The target is a winged helix-turn-helix transcriptional regulator.

Target sequence: MKGSSVLTNKIESEIELLQRHVQMLKAIMDNEPIGIIRLSELLDHPQHKVRYSMRILEQEGLIKPSPEGAVTTDKLKAFMEQLKVILDDLEKTVKELRTQLAKSDND

Starting antibody Fv, numbered sequentially along each chain: VH: EVQLVQSGAEVKKPGSSVKVSCKASGYTFTSDEMHWVRQAPGQGLEWIGEIFPEEDYAWYNQKFKDRATLTVDKSTSTAYMELSSLRSEDTAVYYCARDSYDIDSGTDDTIWGQGTLVTVSS VL: DIQMTQSPSSVSASVGDRVTITCKASQGINNELAWYQQKPGKSPKLLIYAKGKRASGVPSRFSDSGSGTDFTLTISSLQPEDFATYFCQQWMLFTFTFGGGTKVEIK

A model of the two together, with the target as the first chain:
Amino acid sequence: MKGSSVLTNKIESEIELLQRHVQMLKAIMDNEPIGIIRLSELLDHPQHKVRYSMRILEQEGLIKPSPEGAVTTDKLKAFMEQLKVILDDLEKTVKELRTQLAKSDND
Amino acid sequence: EVQLVQSGAEVKKPGSSVKVSCKASGYTFTSDEMHWVRQAPGQGLEWIGEIFPEEDYAWYNQKFKDRATLTVDKSTSTAYMELSSLRSEDTAVYYCARDSYDIDSGTDDTIWGQGTLVTVSS
Amino acid sequence: DIQMTQSPSSVSASVGDRVTITCKASQGINNELAWYQQKPGKSPKLLIYAKGKRASGVPSRFSDSGSGTDFTLTISSLQPEDFATYFCQQWMLFTFTFGGGTKVEIK
Repeated sequence: MKGSSVLTNKIESEIELLQRHVQMLKAIMDNEPIGIIRLSELLDHPQHKVRYSMRILEQEGLIKPSPEGAVTTDKLKAFMEQLKVILDDLEKTVKELRTQLAKSDND
Repeated sequence: EVQLVQSGAEVKKPGSSVKVSCKASGYTFTSDEMHWVRQAPGQGLEWIGEIFPEEDYAWYNQKFKDRATLTVDKSTSTAYMELSSLRSEDTAVYYCARDSYDIDSGTDDTIWGQGTLVTVSS
Repeated sequence: DIQMTQSPSSVSASVGDRVTITCKASQGINNELAWYQQKPGKSPKLLIYAKGKRASGVPSRFSDSGSGTDFTLTISSLQPEDFATYFCQQWMLFTFTFGGGTKVEIK
């Protein structure tokens, strides 16, 4: 579902994409080594979406190929810690925005 | 009906570039990835790369990484493949191809363009 | 790079014959393999993918078998429209490679 506003459409799309990548990364962590067919089945995602996420994760150095499928790298721990910090900061920003929207300026 | 219609044949000199187009119709262009594959005369198929139109993200066979450029124009549902620094061994039919996976039936149906002959000769 | 070695390079056969084509991968590919048919002057057509999944409209006389590194396409009773070149293709992880092709010719 996409918003109709240019102000929010990009944010919604990027959040959905991040969710897909994180889901993929966690599935690989739990099942490595693993390939595209098994990941597509586990996550109920089309194979092309799986392939896209895997290419991004490899480009970021978080997974690498092996003869039996994708495996995670030693960069994973630092990435997950950094992601938690970023998500905490985003949560604070969302709370601030909701507070601004709750204020009445027509009083 | 799904169709991929490619641009016409081209004759090129060594050292020049070629840009082949692939216009898609009959489906949501951004919902599937697009592949580019070539076939030299009497030879097998060779994968050049792929592009994900929604994300506007291209991934290349390492052999072509320095000479190939894949792009899309979402407004016209058209994919493009540009190959630079052409050599005689680049003479081939170039194809675009789209994967289509139907999760309900469990079938995949890859749709190919008609091919574009690029001839590189001095 | 995963190499796909296809054999034979050609076969002469008659209508009604059983034809068997093999592909050998240089490493395991998790059944992430497809078979294509290509007639002269035409683009390739997908036949079977992911072991046993037949593309739309492909007759039941086309079947595949194999696992690990060794894969086989079988045409159980060759028809006039089956005289063509056949390719295998793997898509494991981040690369796509094709076999060299097998030309099925009229005897």

All structures and outcomes below are a model's predictions, unverified by measurement.

## Design 1: heavy 31, light 93

The first swaps were heavy Ser31→His and light Leu93→Met. The serine's backbone had hydrogen-bonded to target His48, and the leucine had rested against target Pro65 and Gly69. With both swaps, the complex was predicted to be about as stable as before, so the starting antibody remained the incumbent, the best design so far.

The histidine kept the bond, which needed no particular side chain. The methionine met target Met54, Pro65 and Ala70, apparently an even exchange of hydrophobic contacts.

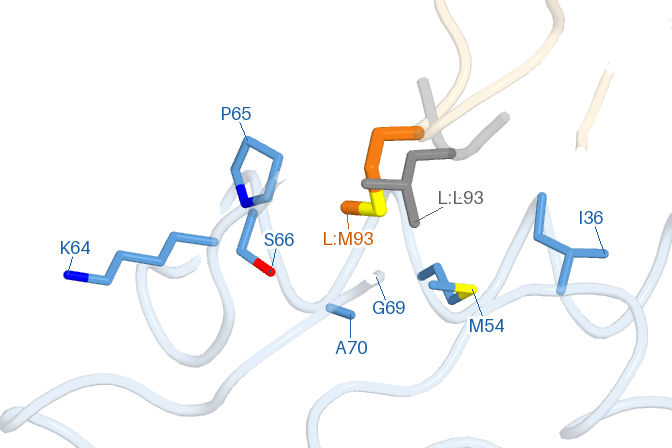
Light Leu93→Met, with the old side chain in gray, the new in orange, and target residues including Met54, Pro65 and Ala70 in blue. Each close-up shows one of several predicted models, with close polar atoms joined by dashes; some don't hold up in repeat predictions, and the text doesn't count them.

## Design 2: heavy 33, light 93

Heavy Glu33→His replaced a residue that touched target His48 and salt-bridged Arg51, while light Leu93→Tyr revisited the site beside target Pro65. Against the incumbent, predicted binding was a tie.

The histidine engaged target His48 and Tyr52, and the tyrosine hydrogen-bonded to the backbone of target Ser66, perhaps offsetting the lost bridge.

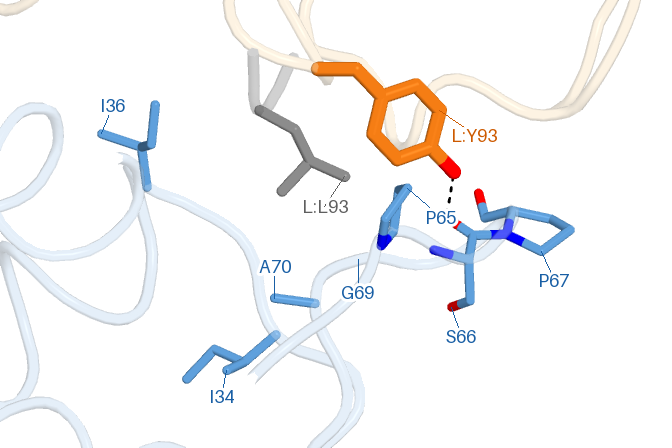
Light Leu93→Tyr with target Pro65 and Ser66.

## Design 3: light 30 and 94

Light Asn30→Asp altered a hydrogen-bond partner of target Glu68's backbone. Light Phe94→Leu replaced a ring lying against target Met54, Arg55, Glu58, Ile63 and Pro65. Computed affinity was on par with the incumbent's.

The aspartate lost the bond. The leucine contacted target Arg51, Met54 and Arg55, suggesting that a smaller hydrophobic residue could serve here.

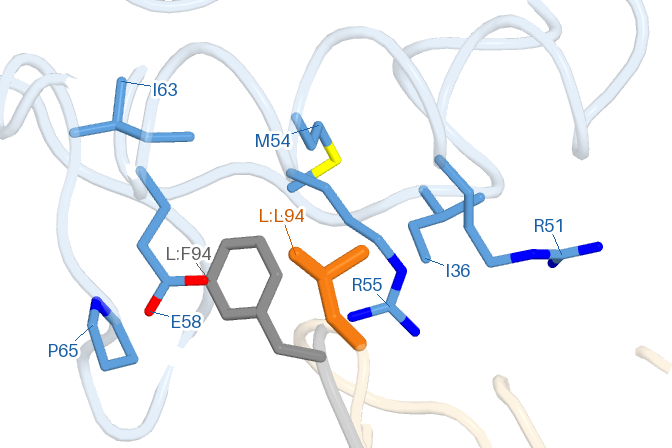
Light Phe94→Leu with target Arg51, Met54 and Arg55.

## Design 4: light 28 and 93

Light Gly28→Ala changed a residue grazing target Pro67, and light Leu93→Arg changed the neighbor of target Pro65 and Gly69. The model estimated that the pair diminished binding.

No reliable bound structure emerged, so contacts could not explain the result. A charge may have suited the leucine's largely nonpolar site poorly.

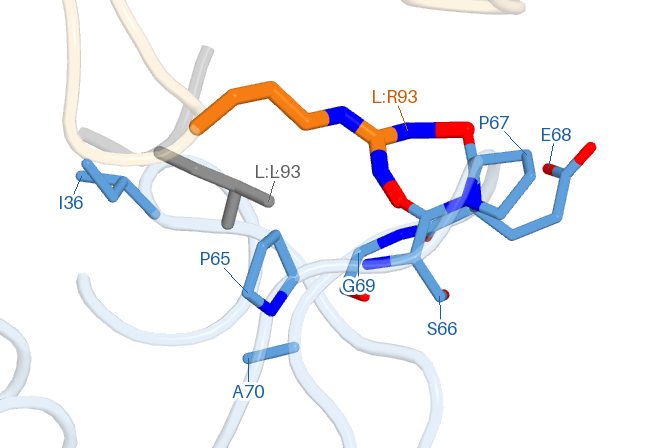
Light Leu93→Arg with target Pro65 and Gly69.

## Design 5: heavy 50, light 31

Heavy Glu50→Gln neutralized a salt-bridge partner of target Arg55, and light Asn31→Phe enlarged a residue brushing target Ile37. Once both were introduced, the modelled antibody bound neither more tightly nor more weakly.

The glutamine hydrogen-bonded to target Arg55 and the phenylalanine leaned on target Ile37, plausibly compensating for the bridge.

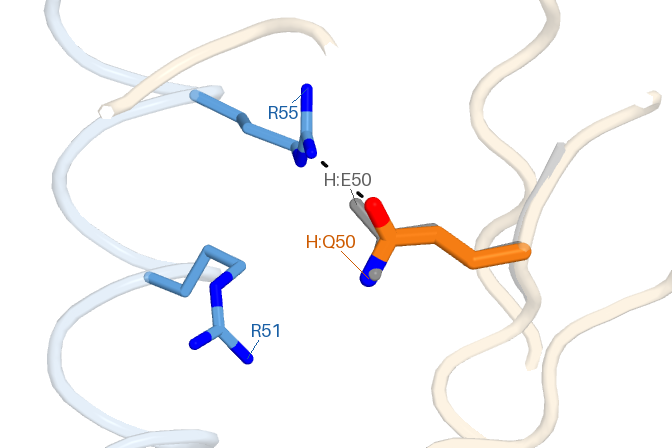
Heavy Glu50→Gln with target Arg51 and Arg55.

## Design 6: heavy 108, light 49

Heavy Asp108→Tyr, in CDR-H3, accompanied light Tyr49→Gln, in the framework. Neither old residue had steadily touched the target. In short, the prediction was better binding, and this design became the incumbent.

The new tyrosine settled against target Gln47, which the glutamine also grazed. Engaging this unused residue probably helped, although the swaps were not tested separately.

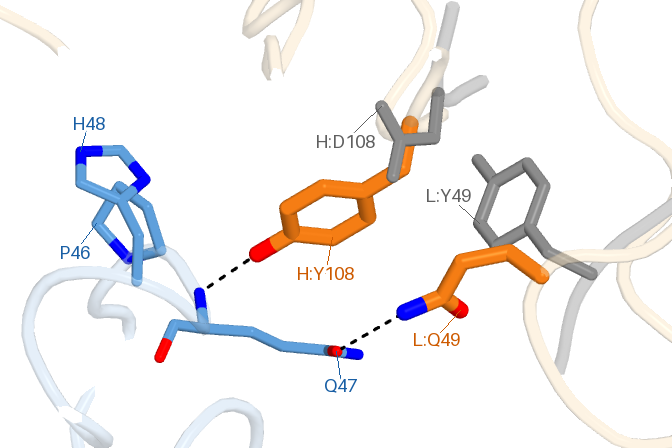
Heavy Asp108→Tyr and light Tyr49→Gln with target Pro46, Gln47 and His48.

## Design 7: heavy 59, light 96

Heavy Trp59→Asn replaced a ring against target Arg55 and Gln59, and light Phe96→Trp enlarged one against target Arg51. With these swaps, the complex was expected to be less stable.

The asparagine hydrogen-bonded to target Arg55, but light Trp96 found no steady contact and heavy Tyr108 left target Gln47. Losing aromatic packing on the arginines may have been costly.

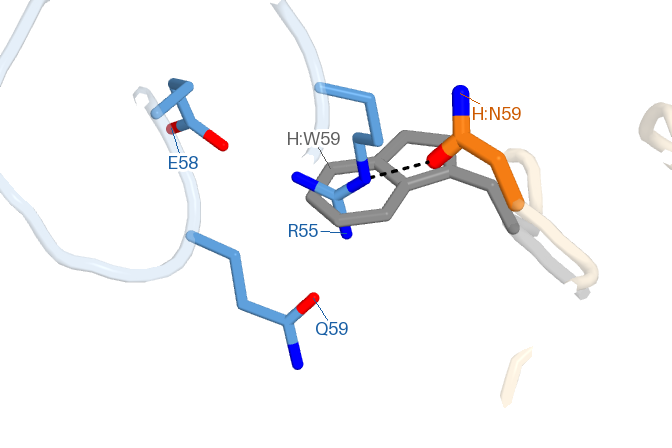
Heavy Trp59→Asn with target Arg55, Glu58 and Gln59.

## Design 8: light 29 and 93

Light Ile29→Phe came with light Leu93→Phe. The isoleucine had skimmed target Pro67, and the leucine had contacted target Met54, Pro65, Gly69 and Ala70. In predicted binding, the advantage went to the incumbent by a wide margin.

Both phenylalanines made backbone hydrogen bonds to the target, though some packing vanished elsewhere. Since tyrosine had been tolerated at light 93, extra bulk at light 29 distorting CDR-L1 seemed the likelier cause.

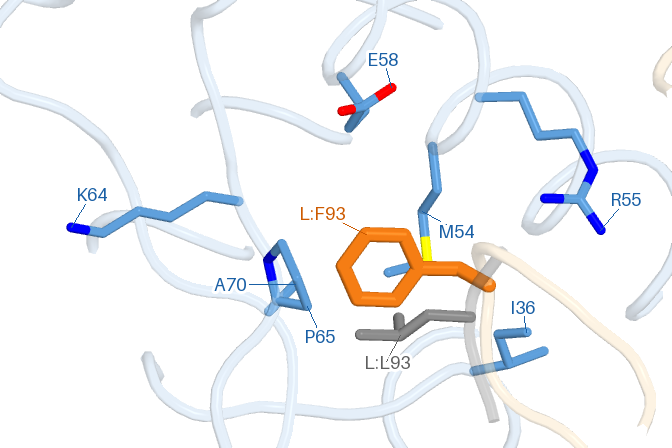
Light Leu93→Phe with target Met54, Lys64, Pro65 and Ala70.

## Design 9: light 49 and 96

Light Gln49→Tyr reverted the residue grazing target Gln47, and light Phe96→Trp again enlarged the ring on target Arg51. Computed affinity declined sharply relative to the incumbent.

The model could not place the antibody confidently, leaving the cause uncertain. Both designs carrying light Trp96 had now lost ground.

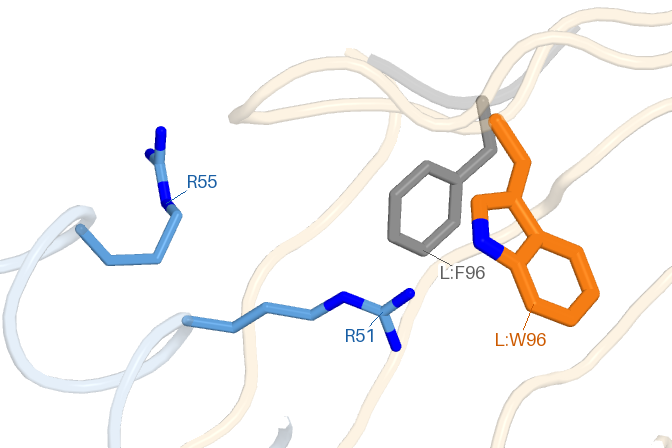
Light Phe96→Trp with target Arg51 and Arg55.

## Design 10: heavy 32, light 51

Heavy Asp32→Gly trimmed a residue brushing target His48, while light Lys51→Glu reversed a CDR-L2 charge that had no steady target partner. The model estimated that the pair boosted binding, and both were carried forward.

The glycine still only brushed the target. The glutamate lay against target Ile37 and salt-bridged Arg38, making charge complementarity a plausible, though not isolated, explanation.

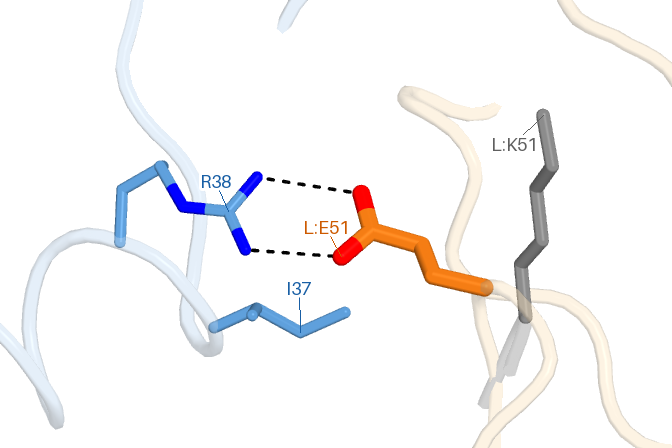
Light Lys51→Glu with target Ile37 and Arg38.

## Design 11: light 28 and 95

Light Gly28→Leu enlarged the residue skimming target Pro67, and light Thr95→Ile changed one without steady target contact. With both introduced, the antibody became a far weaker predicted binder.

The leucine pressed on target Pro67 and the isoleucine stayed unengaged, so contacts did not explain the drop. Either swap may have disturbed its loop's shape.

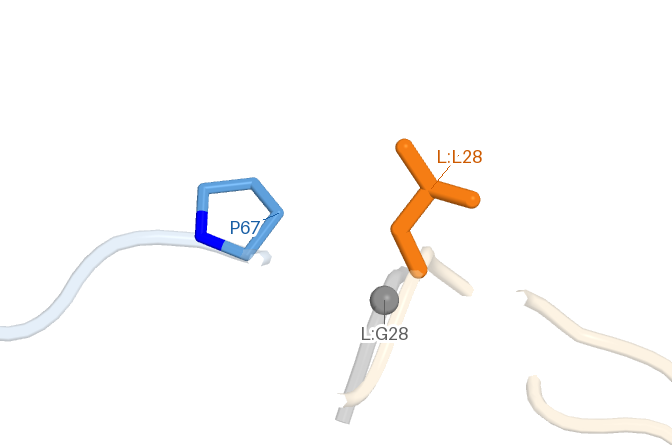
Light Gly28→Leu with target Pro67.

## Design 12: heavy 31 and 59

Heavy Ser31→Asp changed the residue backbone-bonded to target His48, and heavy Trp59→Asn removed the ring then lying on target Arg55 and Ile56. The forecast, in brief, was worse binding.

The aspartate lost the bond, and the asparagine touched only target Arg55. This second setback with heavy Asn59 suggested that tryptophan's broad surface mattered.

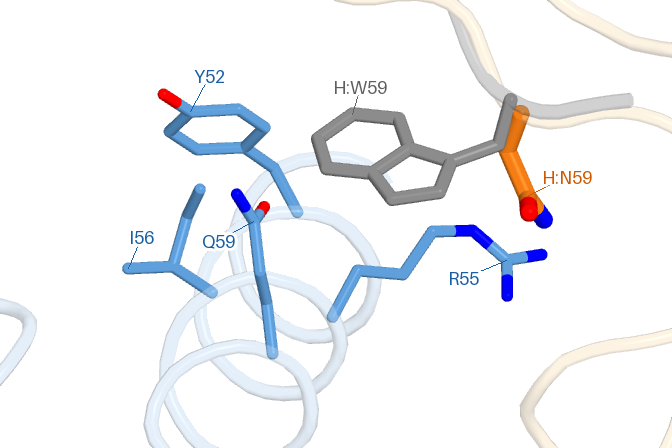
Heavy Trp59→Asn with target Arg55 and Ile56.

## Design 13: light 49 and 91

Light Gln49→Tyr replaced what was by now a hydrogen-bond partner of target Gln47. Light Trp91→Phe shrank the ring on target Ile36 and Ile37. Given both swaps, the modelled complex was less stable.

Both new residues preserved those contacts, but heavy Tyr108 lost its packing on target Gln47 and light Glu51 its bridge to target Arg38. The new tyrosine, reaching target Ile37, may have crowded its neighbors.

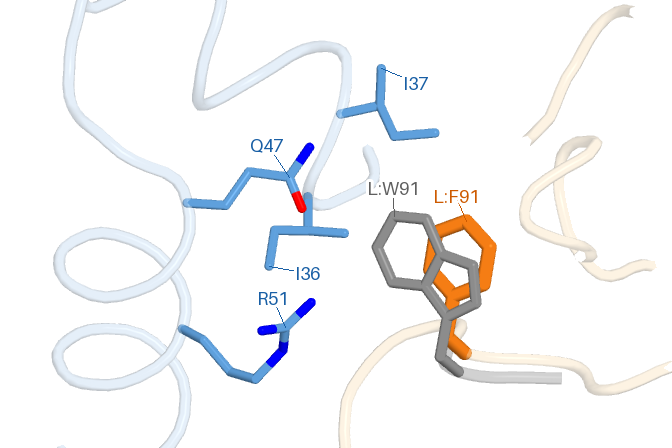
Light Trp91→Phe with target Ile36, Ile37 and Gln47.

## Design 14: heavy 108, light 30

Heavy Tyr108→Ile replaced a residue that covered target Gln47 and hydrogen-bonded to its backbone. Light Asn30→Asp altered one engaging target Pro67 and Glu68. Predicted binding strongly favored the incumbent.

The isoleucine made no steady contact, and light Gln49 lost its bond to target Gln47. The aspartate scarcely reached target Glu68, possibly repelled, but its tolerance in design 3 pointed more toward the missing tyrosine.

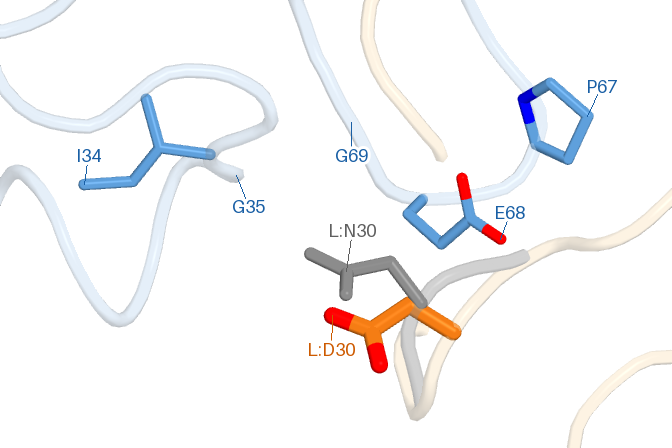
Light Asn30→Asp with target Pro67 and Glu68.

## Design 15: light 51 and 91

Light Glu51→Ala removed the partner of target Ile37 and Arg38, alongside light Trp91→Phe over target Ile36 and Ile37. In silico, affinity fell far below the incumbent's.

The alanine had no lasting contact, and the phenylalanine kept only target Ile37. The lost salt bridge and reduced hydrophobic cover may both have contributed.

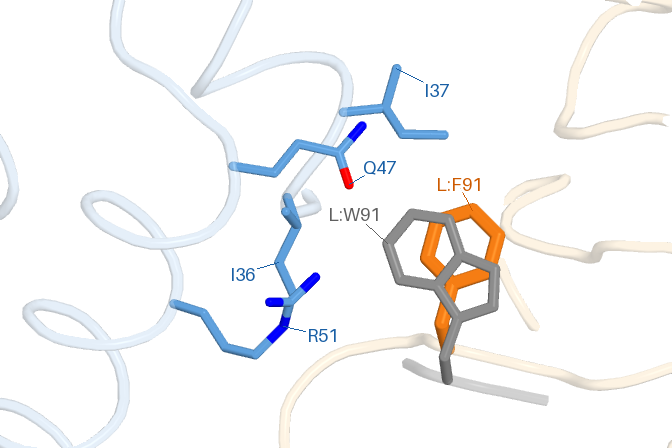
Light Trp91→Phe with target Ile36 and Ile37.

## Design 16: light 30 and 49

Light Asn30→Tyr changed the contact with target Pro67 and Glu68, and light Gln49→His changed the partner of target Gln47. The model estimated that binding was greatly diminished.

The tyrosine merely grazed target Pro67. The histidine kept the hydrogen bond, but light Glu51 lost its bridge to target Arg38 and sat near target Glu41, probably adding repulsion.

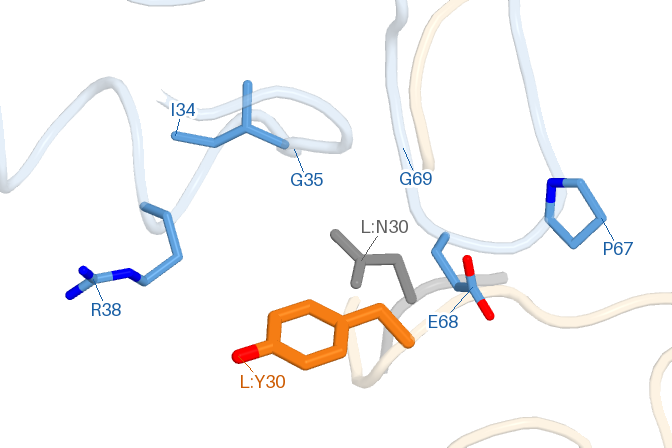
Light Asn30→Tyr with target Arg38, Pro67 and Glu68.

## Design 17: heavy 33 and 55

Heavy Glu33→Asn and Glu55→Gln neutralized residues salt-bridged to target Arg51 and Arg20, respectively. The latter glutamate had also touched target Tyr52. Once both swaps were introduced, the antibody became a tighter predicted binder and the new incumbent.

The asparagine rested on target His48, and the glutamine retained target Tyr52. Heavy Glu50 switched its bridge from target Arg55 to Arg51, while heavy Tyr57 hydrogen-bonded to target Arg55. Thinning a crowded acidic patch may have eased repulsion and the cost of shedding water.

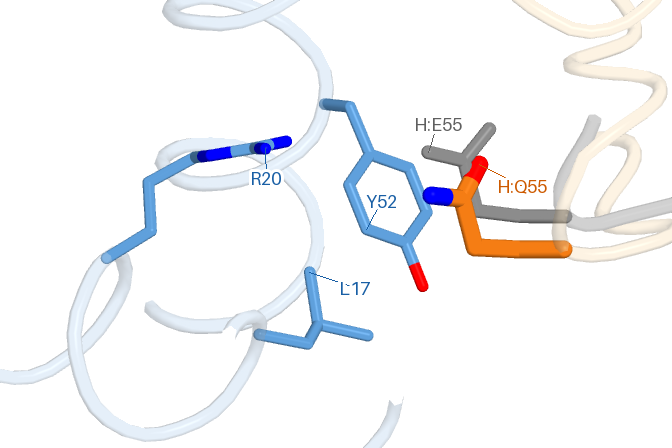
Heavy Glu55→Gln with target Leu17, Arg20 and Tyr52.

## Design 18: heavy 108, light 91

Heavy Tyr108→Gln and light Trp91→Val replaced two rings touching target Gln47, with the tryptophan also covering target Ile36 and Ile37. Put briefly, much worse binding was expected.

The glutamine had no steady partner, the valine hardly reached the isoleucines, and light Glu51 lost its target contacts. The smaller side chains apparently could not span the gap.

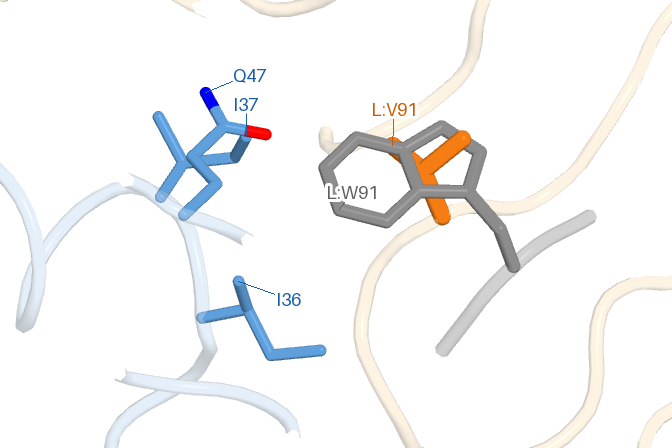
Light Trp91→Val with target Ile36, Ile37 and Gln47.

## What the predictions favor

Design 17 was best overall, with far better predicted binding than the start. It carried heavy Asp32→Gly, Glu33→Asn, Glu55→Gln and Asp108→Tyr, plus light Tyr49→Gln and Lys51→Glu.

Final sequence: VH: EVQLVQSGAEVKKPGSSVKVSCKASGYTFTSGNMHWVRQAPGQGLEWIGEIFPEQDYAWYNQKFKDRATLTVDKSTSTAYMELSSLRSEDTAVYYCARDSYDIDSGTYDTIWGQGTLVTVSS VL: DIQMTQSPSSVSASVGDRVTITCKASQGINNELAWYQQKPGKSPKLLIQAEGKRASGVPSRFSDSGSGTDFTLTISSLQPEDFATYFCQQWMLFTFTFGGGTKVEIK

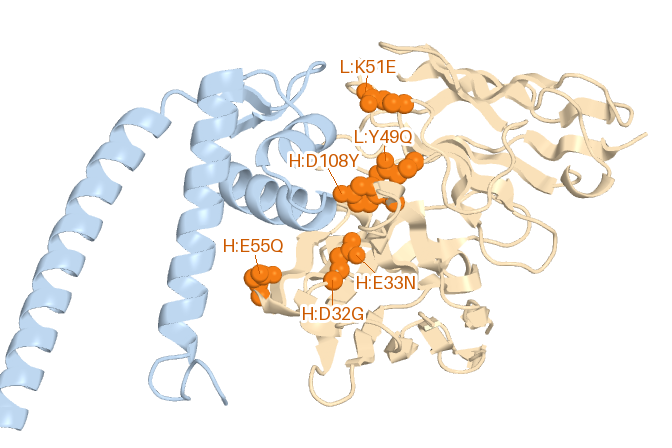
The final complex, with the target pale blue, the binder pale orange and side chains that differ from the start as orange spheres.

Because swaps came in pairs, individual preferences remained inferences. The predictions favored large aromatics: heavy Tyr108 on target Gln47, light Trp91 over target Ile36 and Ile37, and heavy Trp59 and light Phe96 in the patch around target Arg51 and Arg55. Heavy Phe52 and Tyr57, never varied, covered target Tyr52. Light 93 and 94 accepted alternative, largely hydrophobic side chains.

Among polar residues, the model preferred glutamine at light 49 for target Gln47, glutamate at light 51 for target Arg38, and neutral amides at heavy 33 and 55, leaving heavy Glu50 and Asp99 to pair with target Arg51. It disfavored designs with added bulk at light 28 to 30, arginine at light 93, tryptophan at light 96, or smaller replacements for the rings at heavy 59, heavy 108 and light 91.